Mutations in a Minibinder Directed at an Aconitase-Family Swivel Domain

The target was an aconitase A/isopropylmalate dehydratase small subunit swivel domain-containing protein, with the sequence: MIKLGNNVSTDEILPGGNDVLPLRSNIPAISEYTFRAVDPGFASRAKLKGGGLIVAGENYGQGSSREHAAIAPMYLGIKAVIALSYARIHEANLVNFGIPPLRFLDPADYAGVQQGDVIVIEHVREPLEQGLPLVATNQTRQRPYRLNHTLSPRQLDMLLAGGLVPFLRSLKHH

The starting design was a 65-residue minibinder: MISSEELEAIVEVVDIMIEVEGLDKDDKQFFYSILYKWAKEAGDEKTQKKIKKIIKRRGLELIDL

A model of the two together, with the target as the first chain:
């Protein structure tokens, strides 16, 4: 898990400098740069734990439209993002790569999350399919967080298919 | 109806992933034809033009859906 503030840019998620641009076709290599400037240990922790969660404030993923800022977290096995709000293009890219862009139903719950907390979302697929709110459990603090989303029926179908490419393949066979 | 922001992200992802995913010509044409249909339904002329440029560059054709 990583707790981030407001206005986290796509460059903060995945740097676009000379070290990273030559690696764009090598997803395993670029994934090691995820949050490098903010939390240099994040990629290693995510690999060790077999995934993780991103917790962010307002306007997560603002800045240039960089799909690799969603691909790199996807490769690290990030299960979801929970934010106060999203930049629209980045929200769409999270969906494109099968990462649920979830929101705190109560914004005050964001303030209670601390770096290092163990947070779990036990039921994701079923609430998404049924149009029900999701719940994250902060196991460290013994607190539930009610979550929602603003996704269209198409975006939900994309998430449930595992992302954009699996979704488009399913349309061809339908 | 799909927003222009969502379409922009989708077209960019397909344009990148089409090289990586081992898609055949029929899959590629189907994907871009679906995106073109969504752009038409949304009235997104900018995205329609972008898709046509991509199709031409890649030697593909839009199919009737």
């Amino acid at each position: 898990m990583i707790k981030l503030g407001n206005n986290v840019s796509t460059d903060e998620i995945l740097p676009g400098g000379n070290d990273v641009l030559p690696l764009r076709s090598n997803i395993p290599a670029i994934s090691e740069y995820t949050f490098r400037a903010v939390d240099p240990g994040f990629a290693s922790r995510a690999k060790l734990k077999g995934g993780g969660l991103i917790v962010a404030g307002e306007n997560y993923g603002q800045g240039s439209s960089r799909e690799h800022a969603a691909i790199a977290p996807m490769y690290l096995g990030i299960k979801a993002v929970i934010a106060l709000s999203y930049a629209r293009i980045h929200e769409a890219n999270l969906v494109n790569f099968g990462i649920p862009p979830l929101r705190f139903l109560d914004p005050a719950d964001y303030a209670g999350v601390q770096q290092g907390d163990v947070i779990v979302i036990e039921h994701v697929r079923e609430p998404l399919e049924q149009g029900l709110p999701l719940v994250a459990t902060n196991q460290t603090r013994q607190r539930p967080y009610r979550l929602n989303h603003t996704l269209s029926p198409r975006q939900l179908d994309m998430l449930l298919a595992g992302g954009l490419v699996p979704f488009l393949r399913s349309l061809k066979h339908h | 109806m799909i927003s222009s922001e969502e379409l922009e992200a989708i077209v960019e992802v397909v344009d990148i992933m089409i090289e990586v995913e081992g898609l055949d010509k029929d899959d590629k044409q189907f994907f871009y034809s679906i995106l073109y249909k969504w752009a038409k339904e949304a009235g997104d002329e900018k995205t329609q033009k972008k898709i046509k440029k991509i199709i031409k560059r890649r030697g593909l054709e839009l199919i009737d859906l």

The target site was largely helical, with a hydrophobic surface (Phe97, Leu164, Val165, Phe167, Leu168 and Leu171) accompanied by charged residues, including Glu67, Arg88, Arg154, Arg169 and Lys172. The binder engaged it mainly through its first two helices, and each candidate was a single mutation of the running best, initially the starting design. All structures and outcomes described here were predicted computationally, and none was tested by experiment.

(1) A9S merited a look because it left predicted binding about where it was. In the first helix, binder Ala9 had only grazed target Ile89, Ala92, Asn93 and Asn96, whereas serine hydrogen-bonded to both asparagines. Those bonds may only have repaid the cost of removing water from the hydroxyl, and alanine was retained.

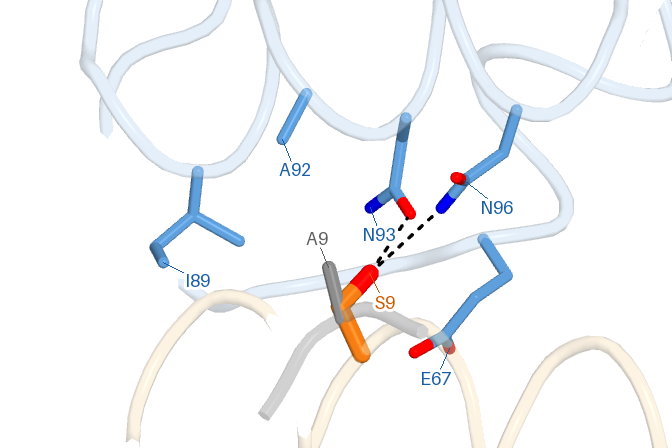
A9S, with the old side chain in gray, the new one in orange, and target Glu67, Ile89, Ala92, Asn93 and Asn96 in blue. Only one of the repeated predictions is pictured each time, with dashes for its possible hydrogen bonds; the text counts only contacts that most of the models share.

(2) E6T seemed, in the model, to hurt binding severely. Binder Glu6, in the first helix, had formed a salt bridge with target Arg154 and rested against Gln155; with threonine, the binder could not be placed reliably. A short, neutral, β-branched side chain probably could not replace those contacts and may also have disfavored the helix.

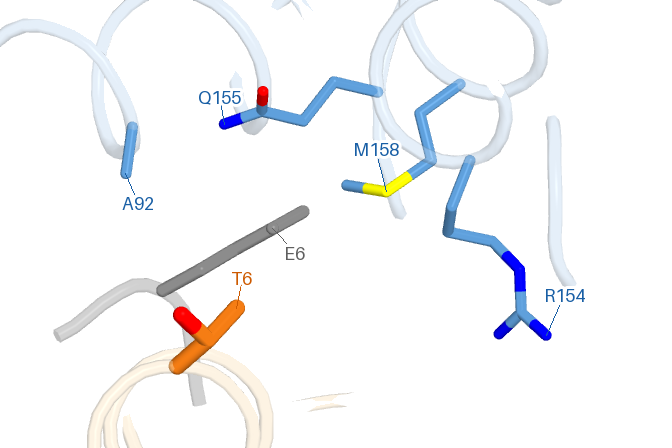
E6T beside target Ala92, Arg154, Gln155 and Met158.

(3) Predicted affinity for the E6L variant went down. Leucine lost the contacts with target Arg154 and Gln155 and merely brushed Arg88, Ile89 and Ala92. Since leucine suits helices well, the two losses at this position together suggested a need for glutamate's charge or polar reach, and Glu6 stayed in the binder.

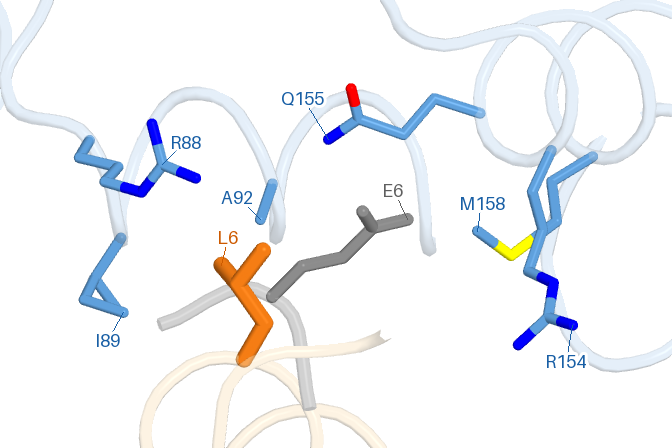
E6L among target Arg88, Ile89, Ala92, Arg154, Gln155 and Met158.

(4) The computed expectation was that E5M left binding essentially unchanged. Methionine lay against target Arg88 and Ile89, as binder Glu5 had done from the start of the first helix. The acidic group appeared dispensable, but the mutation was not adopted.

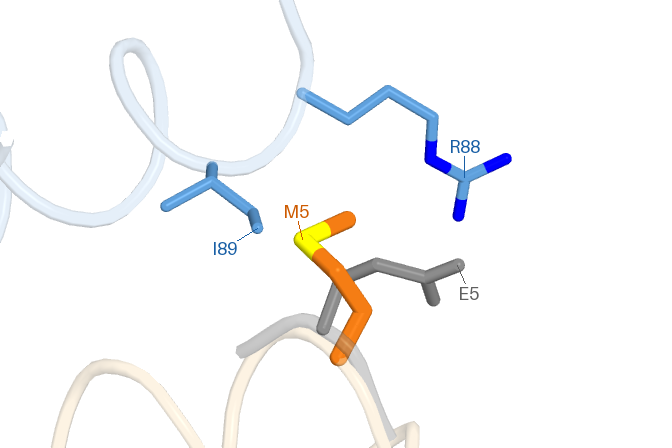
E5M next to target Arg88 and Ile89.

(5) Judged against the running best, the I34V variant's predicted hold on the target was firmer. In the second helix, binder Ile34 had made only marginal contact with target Leu168 and Leu171, while the smaller valine settled against Leu168. Elsewhere, binder Glu21 gained a salt bridge to target Arg169, and binder Glu6 lost its bridge to target Arg154. Removing one carbon may have let the helices seat more comfortably. I34V was carried forward.

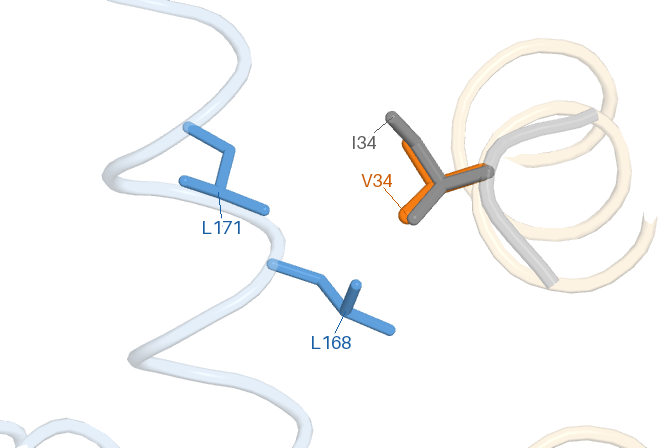
I34V with target Leu168 and Leu171.

(6) The modelled grip of the F31Y variant loosened. Binder Phe31, in the second helix, had contacted target Val165, Leu168 and Arg169. Tyrosine kept only the latter two, and binder Glu21 also parted from target Val165. The added hydroxyl was perhaps awkward to accommodate in this background, and phenylalanine remained.

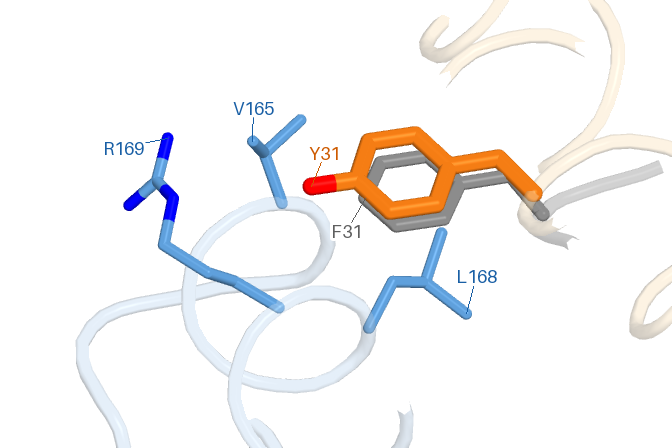
F31Y beside target Val165, Leu168 and Arg169.

(7) I10M deserved attention because it improved predicted binding. In the first helix, binder Ile10 had packed against target Leu164 alone, whereas methionine reached Met158 as well. Binder Ile16 also gained contact with target His68 and Ile71, and binder Val20 with target Ile27, although binder Glu6, Val14 and Glu21 each lost a packing contact. The longer, flexible side chain plausibly allowed a better fit along the helix. I10M joined I34V in the running best.

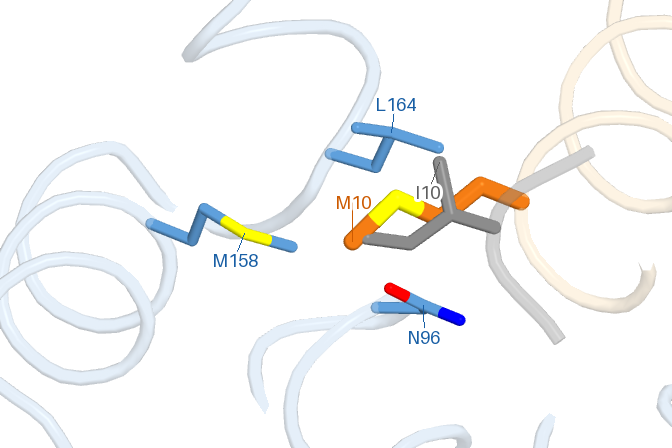
I10M near target Asn96, Met158 and Leu164.

(8) I16L appeared, by prediction, to help binding. This first-helix residue lay against target His68 and Ile71 both before and after mutation. Binder Asp27 gained a salt bridge to target Arg169, while packing was lost between binder Glu12 and target Glu67 and between binder Met17 and target Phe97. These contacts did not clearly explain the gain, though leucine's shape or greater helix propensity may have contributed. I16L was added to the running best.

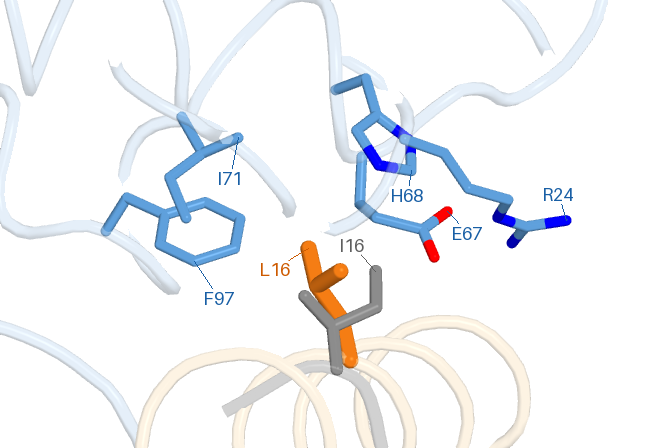
I16L among target Arg24, Glu67, His68, Ile71 and Phe97.

(9) Predicted affinity for the V13T variant stayed about the same. Threonine, close to valine in shape, preserved the first helix's contacts with target Asn96, Phe97 and Leu164 and added a hydrogen bond to Asn96. Among other shifts, binder Ala9 gained a backbone hydrogen bond to that asparagine, while binder Ser3 lost its bond to target Arg88. Gains and costs may have cancelled, and valine was kept.

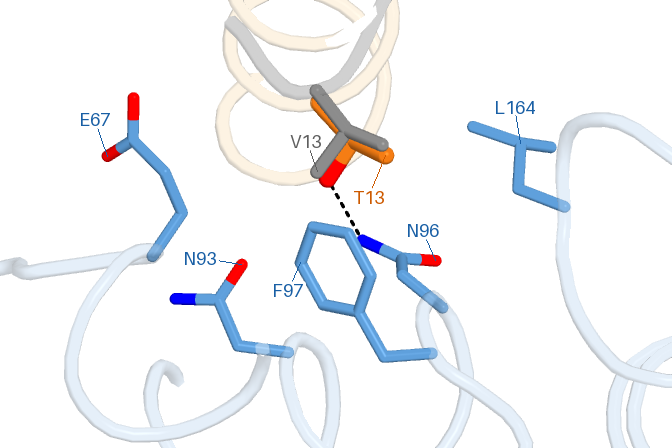
V13T with target Glu67, Asn93, Asn96, Phe97 and Leu164.

(10) E5D was expected to leave binding much as it was. In the running best, binder Glu5 now formed a salt bridge with target Arg88 besides touching Ile89. The shorter aspartate kept only the Ile89 contact, implying that the bridge contributed little. The mutation was set aside.

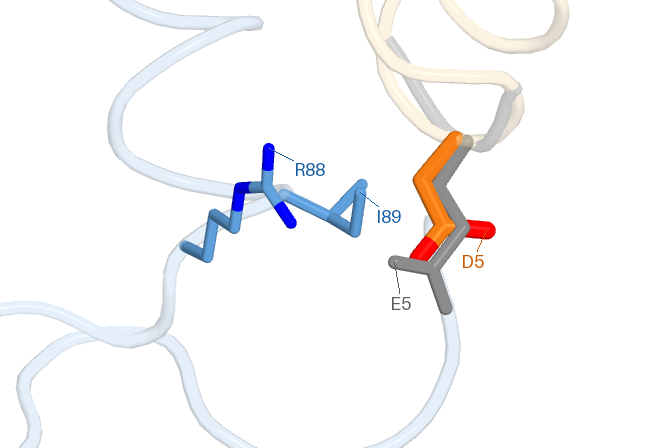
E5D beside target Arg88 and Ile89.

(11) Compared with the running best, which now included I10M/I16L, the F31Y variant's computed hold was neither firmer nor looser. This time tyrosine retained target Val165, Leu168 and Arg169 and hydrogen-bonded to the arginine, which lost its salt bridge with binder Asp27. Preserved packing against target Val165 may explain the difference from candidate 6, but the mutation was again left out.

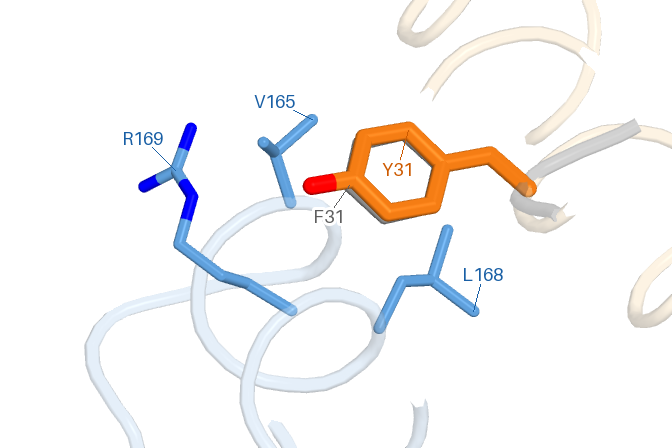
F31Y with target Val165, Leu168 and Arg169.

(12) The predicted grip of the D26S variant neither tightened nor loosened. Binder Asp26, in the second helix, had scarcely reached target Lys172, whereas serine hydrogen-bonded to it. The new bond may simply have replaced a loose charge attraction, and aspartate stayed.

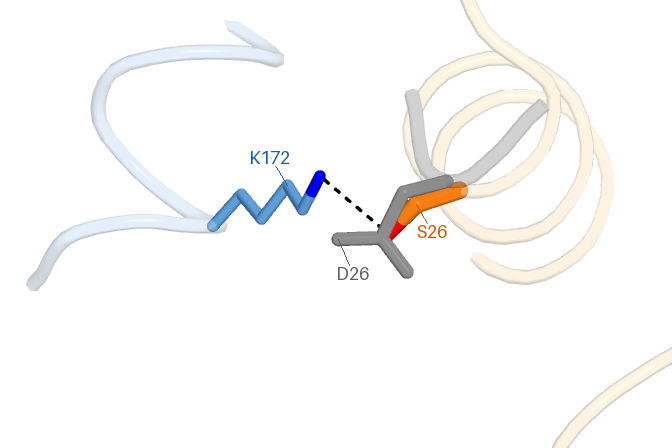
D26S next to target Lys172.

(13) E12Y was of interest because it did not appreciably move predicted binding. Binder Glu12, in the first helix, had placed its negative charge close to target Glu67. Tyrosine removed that pairing but made only glancing contact with Glu67, so the repulsion was perhaps a minor burden. The running best was unchanged.

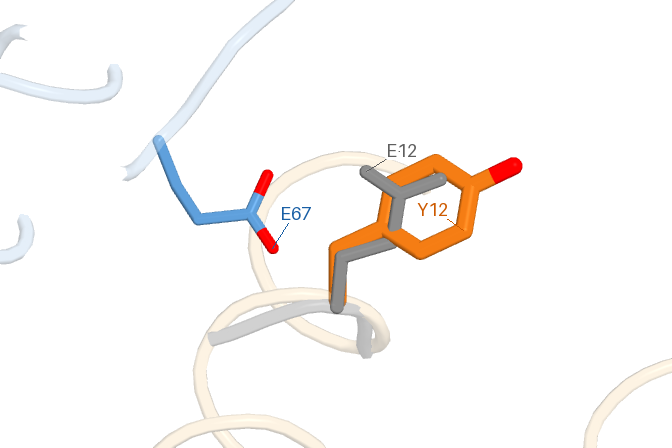
E12Y near target Glu67.

(14) E5Q seemed not to matter for modelled binding. Glutamine kept the contact with target Ile89, but target Arg88 lost both its salt bridge and its hydrogen bond with binder Ser3; binder Met17 regained target Phe97. Like methionine and aspartate, glutamine pointed to a tolerant position, and it was not carried forward.

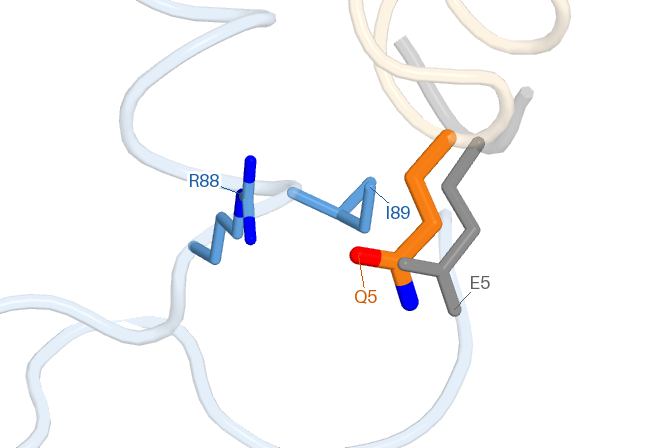
E5Q with target Arg88 and Ile89.

(15) Predicted affinity for the E12F variant fell. Phenylalanine removed the like-charge pairing and pressed against target Glu67 and His68, while binder Leu16 lost contact with target Ile71. Because tyrosine had been tolerated, ring size alone was an unlikely cause; the placement of this ring may have disturbed the neighboring leucine. Glutamate was retained.

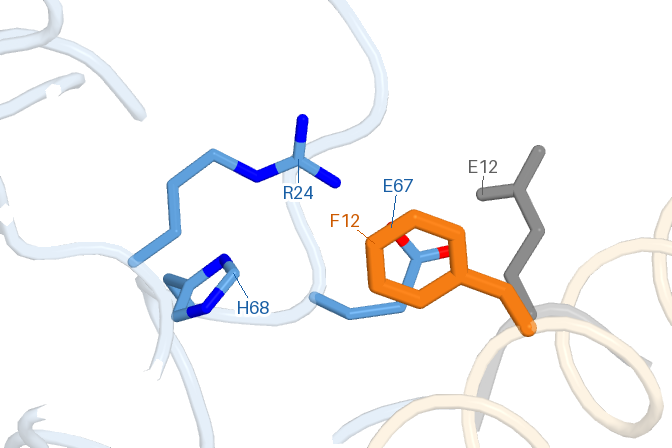
E12F among target Arg24, Glu67 and His68.

(16) The expectation from the model was that E12K left binding about the same. Lysine reversed the charge facing target Glu67 but only skimmed that residue and Ser65, and binder Ser3 lost its hydrogen bond to target Arg88. No salt bridge formed, which may explain the absence of a gain, and the mutation was not kept.

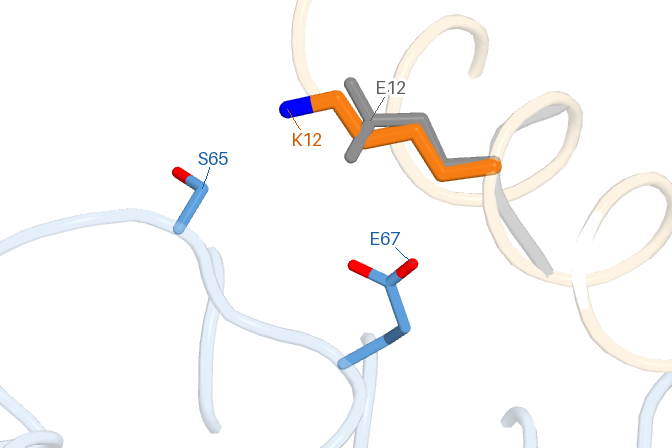
E12K beside target Ser65 and Glu67.

(17) Set against the running best, the D27E variant's predicted hold was about equally firm. Binder Asp27, in the second helix, had formed salt bridges with target Arg169 and Lys172, whereas the longer glutamate engaged only Arg169. One bridge apparently sufficed, though aspartate remained in place.

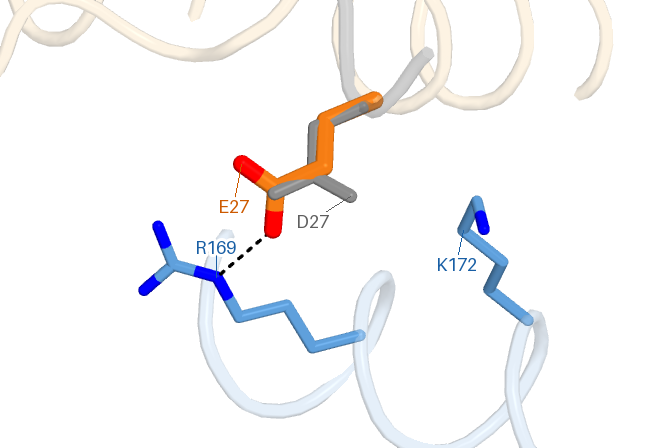
D27E with target Arg169 and Lys172.

The best design overall was candidate 8, carrying I10M/I16L/I34V. It was predicted to bind far better than the starting design, with a confidently modelled interface, and had the sequence: MISSEELEAMVEVVDLMIEVEGLDKDDKQFFYSVLYKWAKEAGDEKTQKKIKKIIKRRGLELIDL

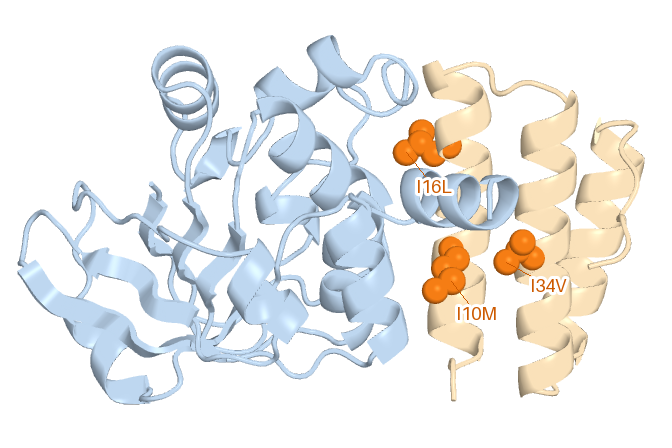
The final complex, with the target in pale blue, the binder in pale orange and the I10M/I16L/I34V side chains as orange spheres.

Taken together, the predictions favored well-fitted hydrophobic side chains on both binder helices. The gains came from methionine at position 10 against target Met158 and Leu164, leucine at 16 against target His68 and Ile71, and valine at 34 against target Leu168. Binder Val13, Met17 and Val20, with the aromatic Phe30, Phe31 and Trp38, supplied most of the remaining packing, although only positions 13 and 31 among these were varied.

The favored design also set binder Glu21 and Asp27 against target Arg169, and kept binder Glu6, which ended hydrogen-bonded to target Gln155. The predictions argued against threonine or leucine at binder position 6, phenylalanine at 12 and, depending on background, tyrosine at 31. Position 5 tolerated every replacement tried, and neither added hydroxyl hydrogen bonds nor charge reversal opposite target Glu67 offered a predicted advantage.